# Nanobody design against a nuclear transport factor 2 family protein

Target, the nuclear transport factor 2 family protein of Mycobacteroides abscessus: MAALVPPLLASCAPRLSPEEEVRRDFDKRVEAYNAGDLARYNSFLCPSFISAINNSGLNTEPEKNLKDGLAAKGKLVVAGFDQVNISGDTATANVLLEYEKISTDVSYHPVMMTFKRANGTWKQCQI

Starting nanobody, numbered sequentially along the chain: QVKLEESGGGLVQAGRSLRLSCAASEHTFSLFAMGWFRQAPGKERESVAVISSSGSKTSYADSVKGRFTISRDNAKKTLYLQMNSLKPEDTAVYYCAALDDGSFDVVSWGQGTQVTVSS

Modelled complex:
Amino acid sequence: MAALVPPLLASCAPRLSPEEEVRRDFDKRVEAYNAGDLARYNSFLCPSFISAINNSGLNTEPEKNLKDGLAAKGKLVVAGFDQVNISGDTATANVLLEYEKISTDVSYHPVMMTFKRANGTWKQCQI
Amino acid sequence: QVKLEESGGGLVQAGRSLRLSCAASEHTFSLFAMGWFRQAPGKERESVAVISSSGSKTSYADSVKGRFTISRDNAKKTLYLQMNSLKPEDTAVYYCAALDDGSFDVVSWGQGTQVTVSS
């Protein structure tokens, strides 16, 4: 009896649940942030979110902001991701973000985030 | 832990002023952008004003421009919102928030303070 083991787990992985897809896409967004890859980071945001950030007037130097933040606080870490609720193409999750260079004695409370699925990707649409 | 506590809310007549304060408990206050948000009954939470970590840049919702002023004192770890010429439409729970200045994710919310503006 030959075992039918997929040759590569990543290439043969079962279809993710919607909840797992939300987490996957959020993790990819954090990876892009930590790599300083602004174009890839923006691909995980809805146009409405990008417009809100740009209209804020605070993001006039987005590459500098990203680099300065990484230098001052360290890499962004997903310390919690739970209470994922899916409703069609909309999702919410409670997300706890922490920073590599900020002491573990400084903890944050989870923040509810909202996502919308577009073109196969769960994107953040609201602050 | 970054704990944010709002104060200064209350009942006020239209045309009058209020000053909101938000006290942070952590020395890392100066590493975050900060914002004031509000939520009126039956409405989604909306951004009111945002200020950069250094305090050098500010942004306001169109509905409050010229009436509200956001400021911060990093030495006192305190965020402020001066609200002048208040209107009944400004009635809401006002929340202080700490934001990542690269991603603009909110990383902490206060519990909120009620502002009620009577005609």

All structures and outcomes here are computed predictions, not laboratory measurements.

## Trial 1

Is the nanobody's predicted binding stronger or weaker with Asp101Leu + Gly102Thr + Ser103Asp?

Result: Much weaker, so the parent sequence stays. In the binder's CDR3, Asp101 originally forms a salt bridge with target Lys73, and Ser103 rests against target Tyr33 and Tyr41. The variant cannot be placed reliably on the target, and no single edit can be blamed.

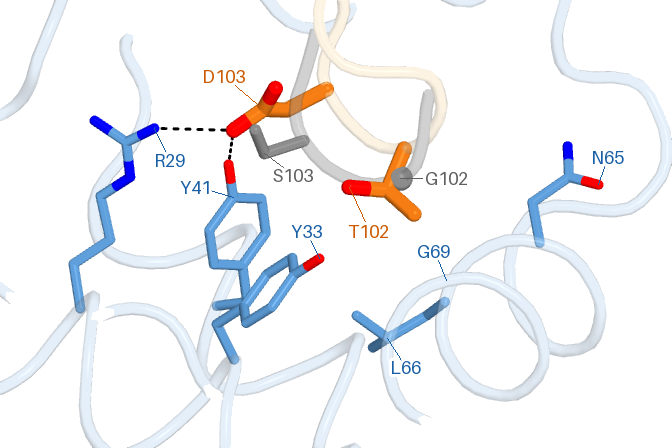
Ser103Asp and Gly102Thr near target Tyr33, Tyr41 and Leu66, with old side chains gray, new ones orange and target residues blue. Throughout, dashed lines are the polar contacts of just the one model drawn; the text goes by what most predictions agree on, which may be fewer bonds.

## Trial 2

With Thr58Ala + Asp100Val + Val106Asp in the binder, is the modelled complex more or less stable?

Result: Far less stable, and the edits are dropped. In the parent sequence, CDR2's Thr58 only grazes the target, while CDR3's Asp100 hydrogen-bonds to target Tyr33 and Tyr99 and its Val106 meets target Val111. Swapping polar and nonpolar character may spoil both CDR3 sites, but no dependable structure shows this.

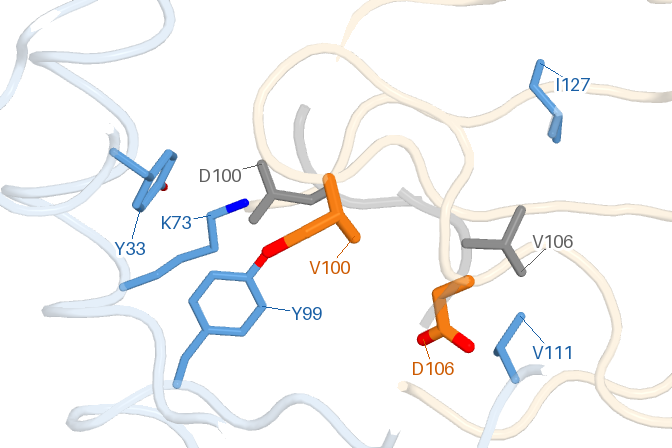
Asp100Val and Val106Asp with target Tyr33, Tyr99 and Val111.

## Trial 3

Is Thr28Val expected to make the binder stick better?

Result: No, predicted binding stays roughly where it is, and Thr28 is kept. Valine at this CDR1 position sits against target Ile102, which threonine only brushes, but the closer contact brings no clear benefit.

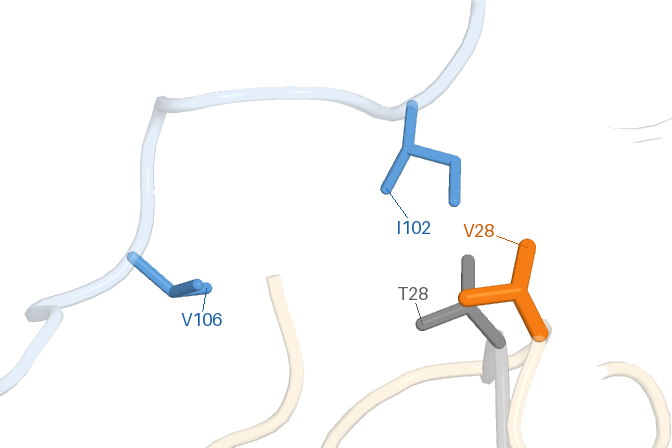
Thr28Val beside target Ile102 and Val106.

## Trial 4

Which word fits predicted binding after Phe32Leu + Ser59Gly + Asp105His: stronger or weaker?

Result: Weaker, so none is kept. In CDR1, leucine loses phenylalanine's contacts with target Lys73, Tyr99 and Ile102. In CDR3, histidine trades a salt bridge with target Arg29 for contacts with target Leu76 and Tyr99. CDR2's Gly59 still hydrogen-bonds to target Ser56, through its backbone. The lost ring and salt bridge are plausible causes, though neither is isolated.

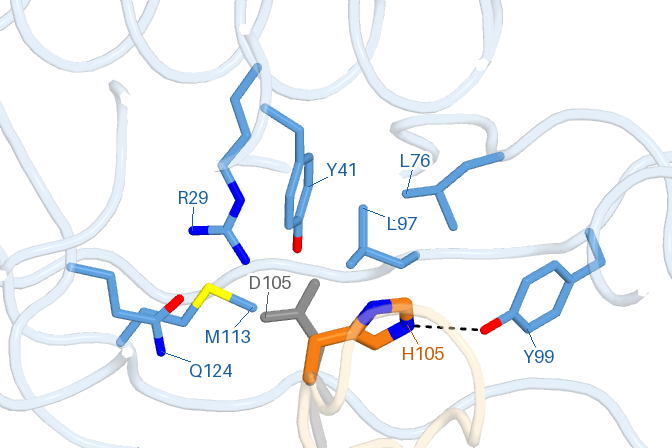
Asp105His among target Arg29, Leu76, Leu97 and Tyr99.

## Trial 5

Does Gly102Tyr make the computed complex more or less stable?

Result: More stable, and this becomes the parent sequence. Glycine at this CDR3 position hardly reaches the target, whereas tyrosine lies against target Tyr33, Leu38, Tyr41, Pro62 and Leu66. The ring probably fills a largely hydrophobic hollow, outweighing the packing lost by its CDR3 neighbors.

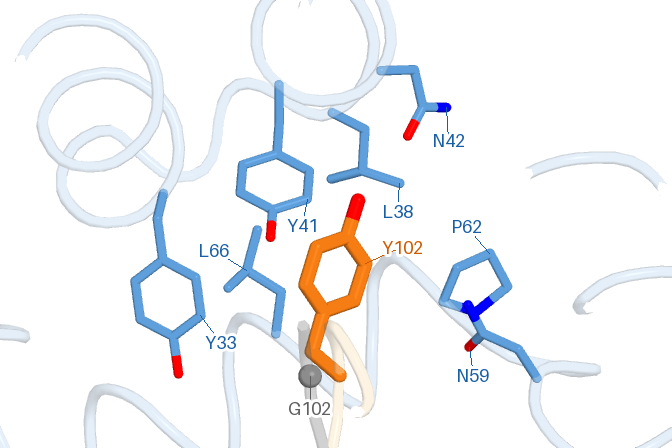
Gly102Tyr among target Tyr33, Leu38, Tyr41, Pro62 and Leu66.

## Trial 6

Does Tyr102Arg improve the binder's predicted hold on the target?

Result: No, it makes it much worse, so Tyr102 stays. The ring's contacts, including target Tyr33, Leu38 and Leu66, give way to an uncertain placement of the binder. Bulk alone seems insufficient, as a flexible, charged side chain probably suits this nonpolar site poorly.

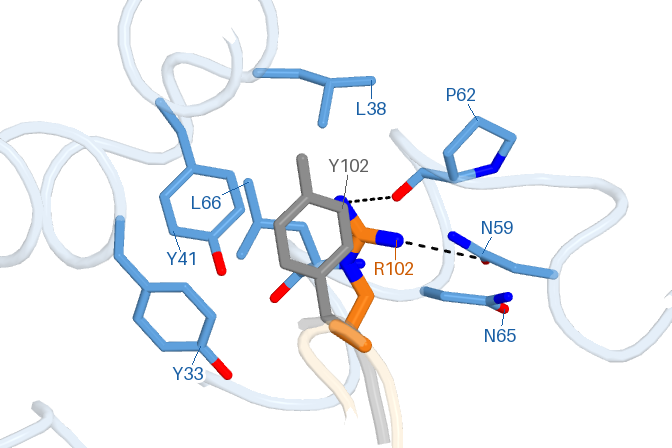
Tyr102Arg with target Tyr33, Leu38, Pro62 and Leu66.

## Trial 7

Is the Val50Met + Asp105Leu variant's modelled binding stronger or weaker?

Result: Stronger, and both edits join the parent sequence. In CDR2, methionine keeps valine's contact with target Leu58 and also reaches target Ser56. In CDR3, leucine gives up a salt bridge to target Arg29 and a hydrogen bond to target Gln124, instead nestling among target Phe26, Arg29, Leu97 and Met113. Added nonpolar packing may explain the gain, as may new polar links such as binder Asp100's salt bridge to target Lys73. Neither edit can be credited alone.

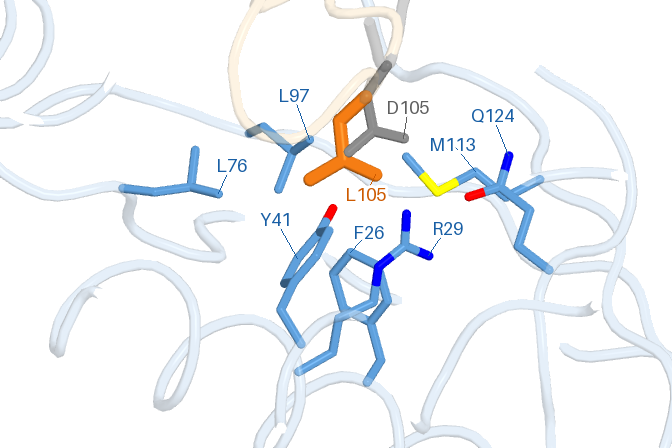
Asp105Leu among target Phe26, Arg29, Leu97 and Met113.

## Trial 8

If Phe104Tyr goes into the binder, is the predicted complex more or less stable?

Result: Less stable, so CDR3 keeps Phe104. Tyrosine still meets target Ile53, Leu58 and Asn59 but loses target Phe49 and Ser56. Its extra hydroxyl may be hard to accommodate in this mostly hydrophobic patch.

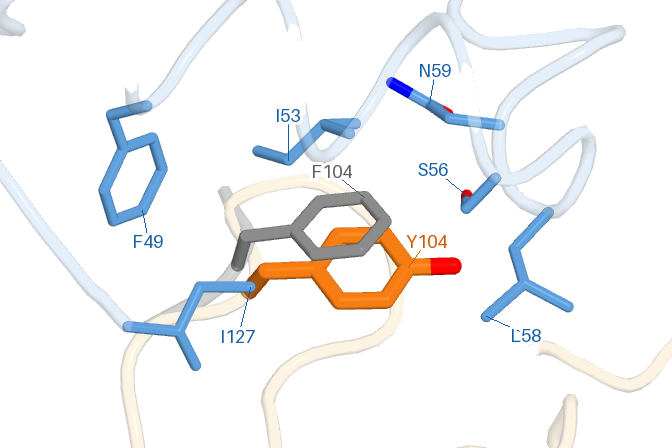
Phe104Tyr near target Phe49, Ile53, Ser56 and Leu58.

## Trial 9

Is the binder predicted to stick better with Asp100Ile?

Result: No, modelled binding worsens, and Asp100 stays. Isoleucine touches target Tyr33, Leu76 and Tyr99 but cannot replace aspartate's hydrogen bonds to those tyrosines or its salt bridge to target Lys73. The binder also shifts, and its CDR1 loses contacts. This site appears to need polar partners more than packing.

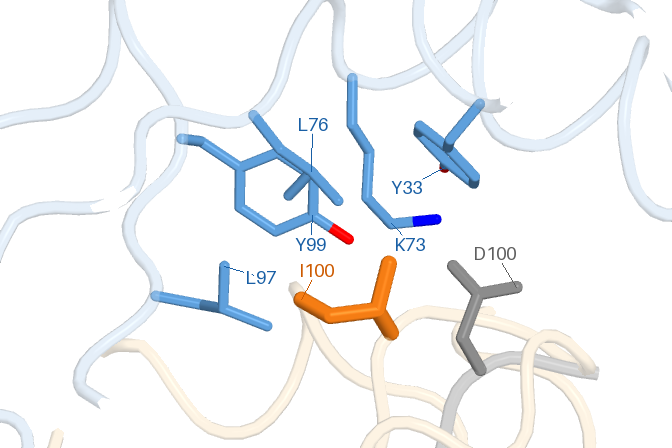
Asp100Ile with target Tyr33, Lys73, Leu76 and Tyr99.

## Trial 10

Does Lys57Pro + Ser103Thr give stronger or weaker predicted binding?

Result: Weaker, and the parent sequence stands. In CDR2, proline touches target Leu58 but forfeits lysine's hydrogen bond to target Thr60 and salt bridge to target Glu61. In CDR3, threonine stays against target Tyr33 and Tyr41 but loses the backbone hydrogen bond to the latter. Either edit could be responsible.

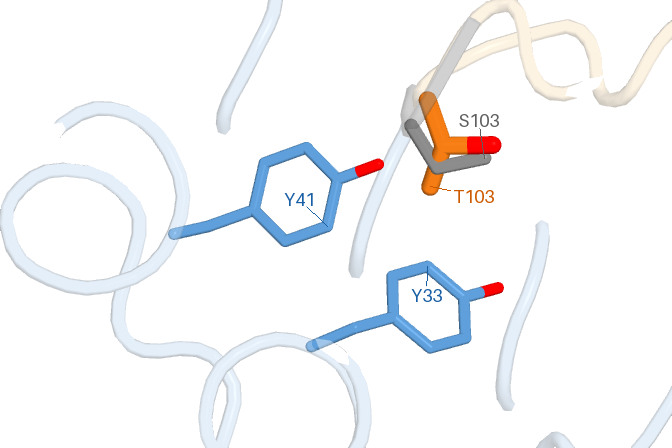
Ser103Thr beside target Tyr33 and Tyr41.

## Trial 11

Is the modelled complex more or less stable with Phe32Arg + Ser108Thr?

Result: Far less stable, so both are discarded. Binder Phe32 normally lies against target Lys73, Tyr99 and Ile102, while CDR3's Ser108 makes little contact. The variant has no trustworthy bound structure. Replacing the ring with a positive charge near a lysine is the likelier cause, although untested alone.

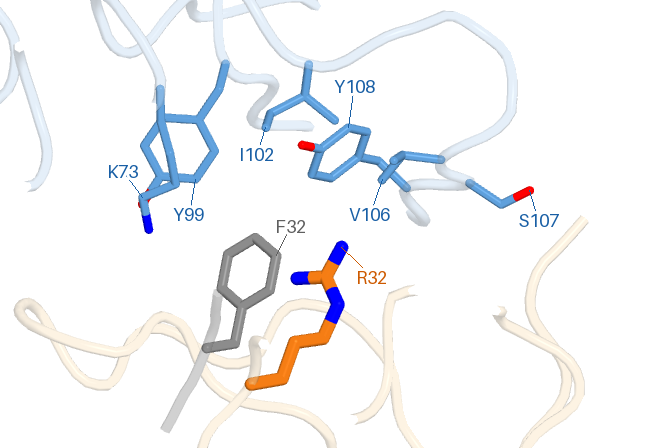
Phe32Arg near target Lys73, Tyr99 and Ile102.

## Trial 12

Does Tyr102Phe + Phe104Leu + Leu105Asp improve predicted binding?

Result: No, it stays about level, and the parent sequence is retained. Binder Phe102 occupies the same hollow as tyrosine, while Leu104 keeps target Ile53 and Leu58 but loses target Phe49. Binder Asp105 exchanges some packing for its earlier links to target Arg29 and Gln124. Each edit may be tolerated, or gains may cancel losses.

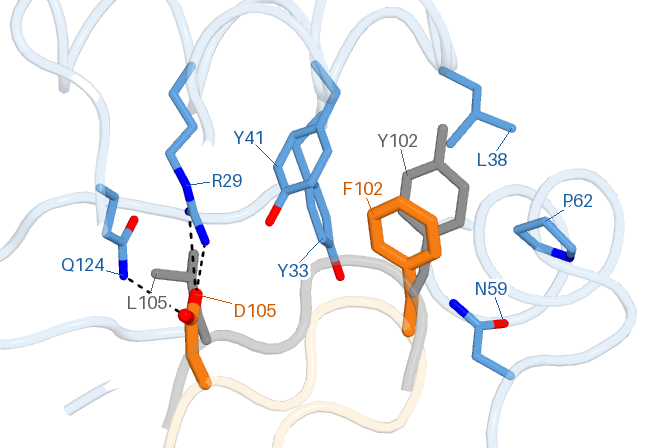
Tyr102Phe and Leu105Asp with target Arg29, Tyr33, Leu38 and Gln124.

## Trial 13

Is computed binding stronger or weaker with Ser108Gly?

Result: Neither; it is about equal, and Ser108 remains. Serine only skims target His109 and Val111, and glycine skims just the latter, so this side chain probably contributes little.

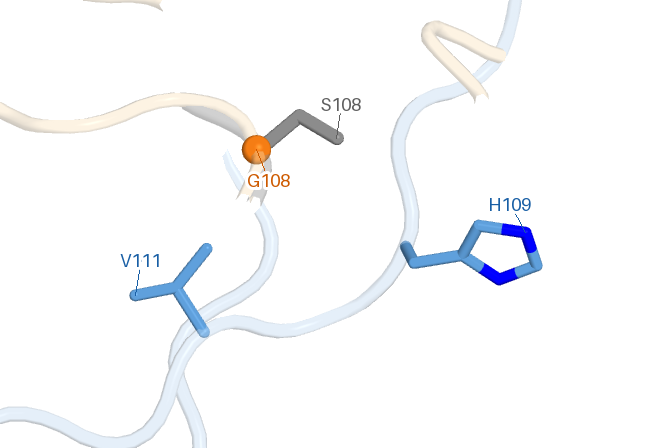
Ser108Gly beside target His109 and Val111.

## Trial 14

Does Asp100Asn + Tyr102Arg + Leu105Phe leave the predicted complex more or less stable?

Result: Much less stable, and none is carried forward. The edits remove the charge that pairs with target Lys73, replace the ring beside target Leu38 and enlarge the side chain facing target Phe26. No reliable arrangement emerges. Tyr102Arg is very damaging alone in trial 6 and may suffice here, so little can be inferred about the other two.

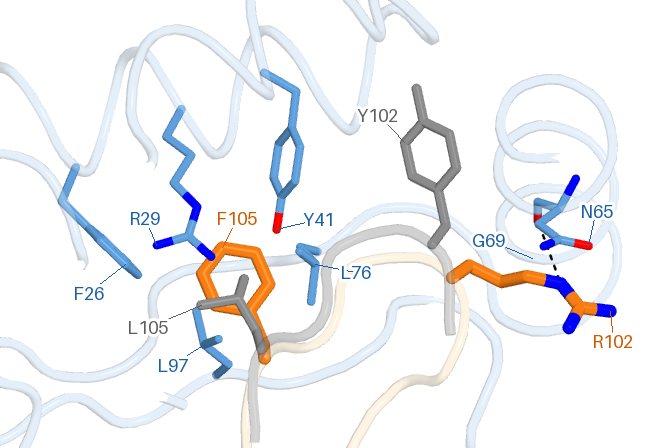
Leu105Phe and Tyr102Arg with target Phe26, Arg29, Tyr41 and Asn65.

## Trial 15

Is Leu31Val + Ser59Gly + Val107Glu expected to help the binder stick?

Result: Yes, predicted binding improves, and all three edits are kept. In CDR1, valine stays against target Lys73 and exchanges target Ile102 for Ala72. Binder Gly59, like serine, hydrogen-bonds to the backbone of target Ser56. In CDR3, glutamate settles against target Tyr99, which the parent sequence's valine scarcely reaches. Binder Tyr102 also gains a hydrogen bond to the backbone of target Leu38. The contacts do not single out a cause.

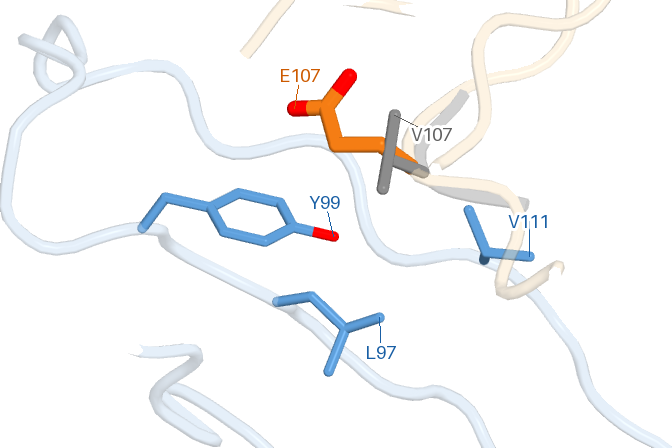
Val107Glu near target Leu97, Tyr99 and Val111.

## What this target wants from a binder

The best design comes from trial 15 and carries Leu31Val + Val50Met + Ser59Gly + Gly102Tyr + Asp105Leu + Val107Glu. It is predicted to bind far better than the starting nanobody, with a confidently modelled interface.

Final sequence: QVKLEESGGGLVQAGRSLRLSCAASEHTFSVFAMGWFRQAPGKERESVAMISSSGSKTGYADSVKGRFTISRDNAKKTLYLQMNSLKPEDTAVYYCAALDDYSFLVESWGQGTQVTVSS

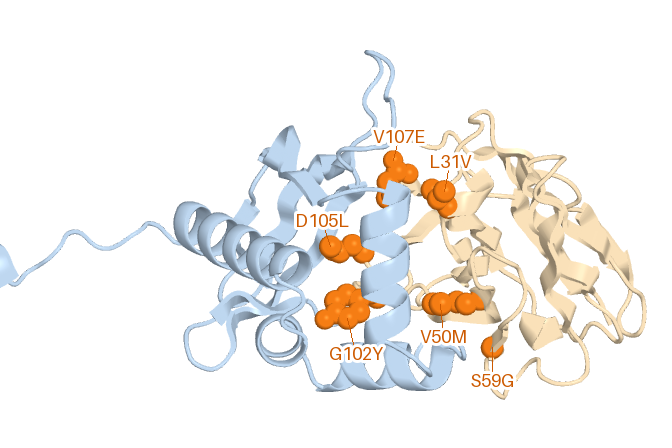
The whole final complex, with the target pale blue, the binder pale orange and side chains that differ from the start as orange spheres.

The predictions favor an interface carried by the binder's CDR3. The clearest gain is an aromatic ring at 102, facing target Tyr33, Leu38, Pro62 and Leu66. They also favor aspartate at 100 for target Tyr33 and Lys73, and phenylalanine at 104 for the patch around target Phe49 and Ile53.

Evidence elsewhere comes from combined edits and is less certain. It supports binder Phe32 for packing, Lys57 for pairing with target Glu61, and a small Ser103 whose backbone bonds to target Tyr41. Nonpolar Met50 and Leu105 help together, although aspartate at 105 remains workable alongside other changes. Binder Val31, Gly59 and Glu107 also help as a set.

The predictions argue against arginine at binder position 102, a nonpolar residue at 100, tyrosine at 104 and, more tentatively, losing the ring at 32. The single edits tried at 28 and 108 make little difference.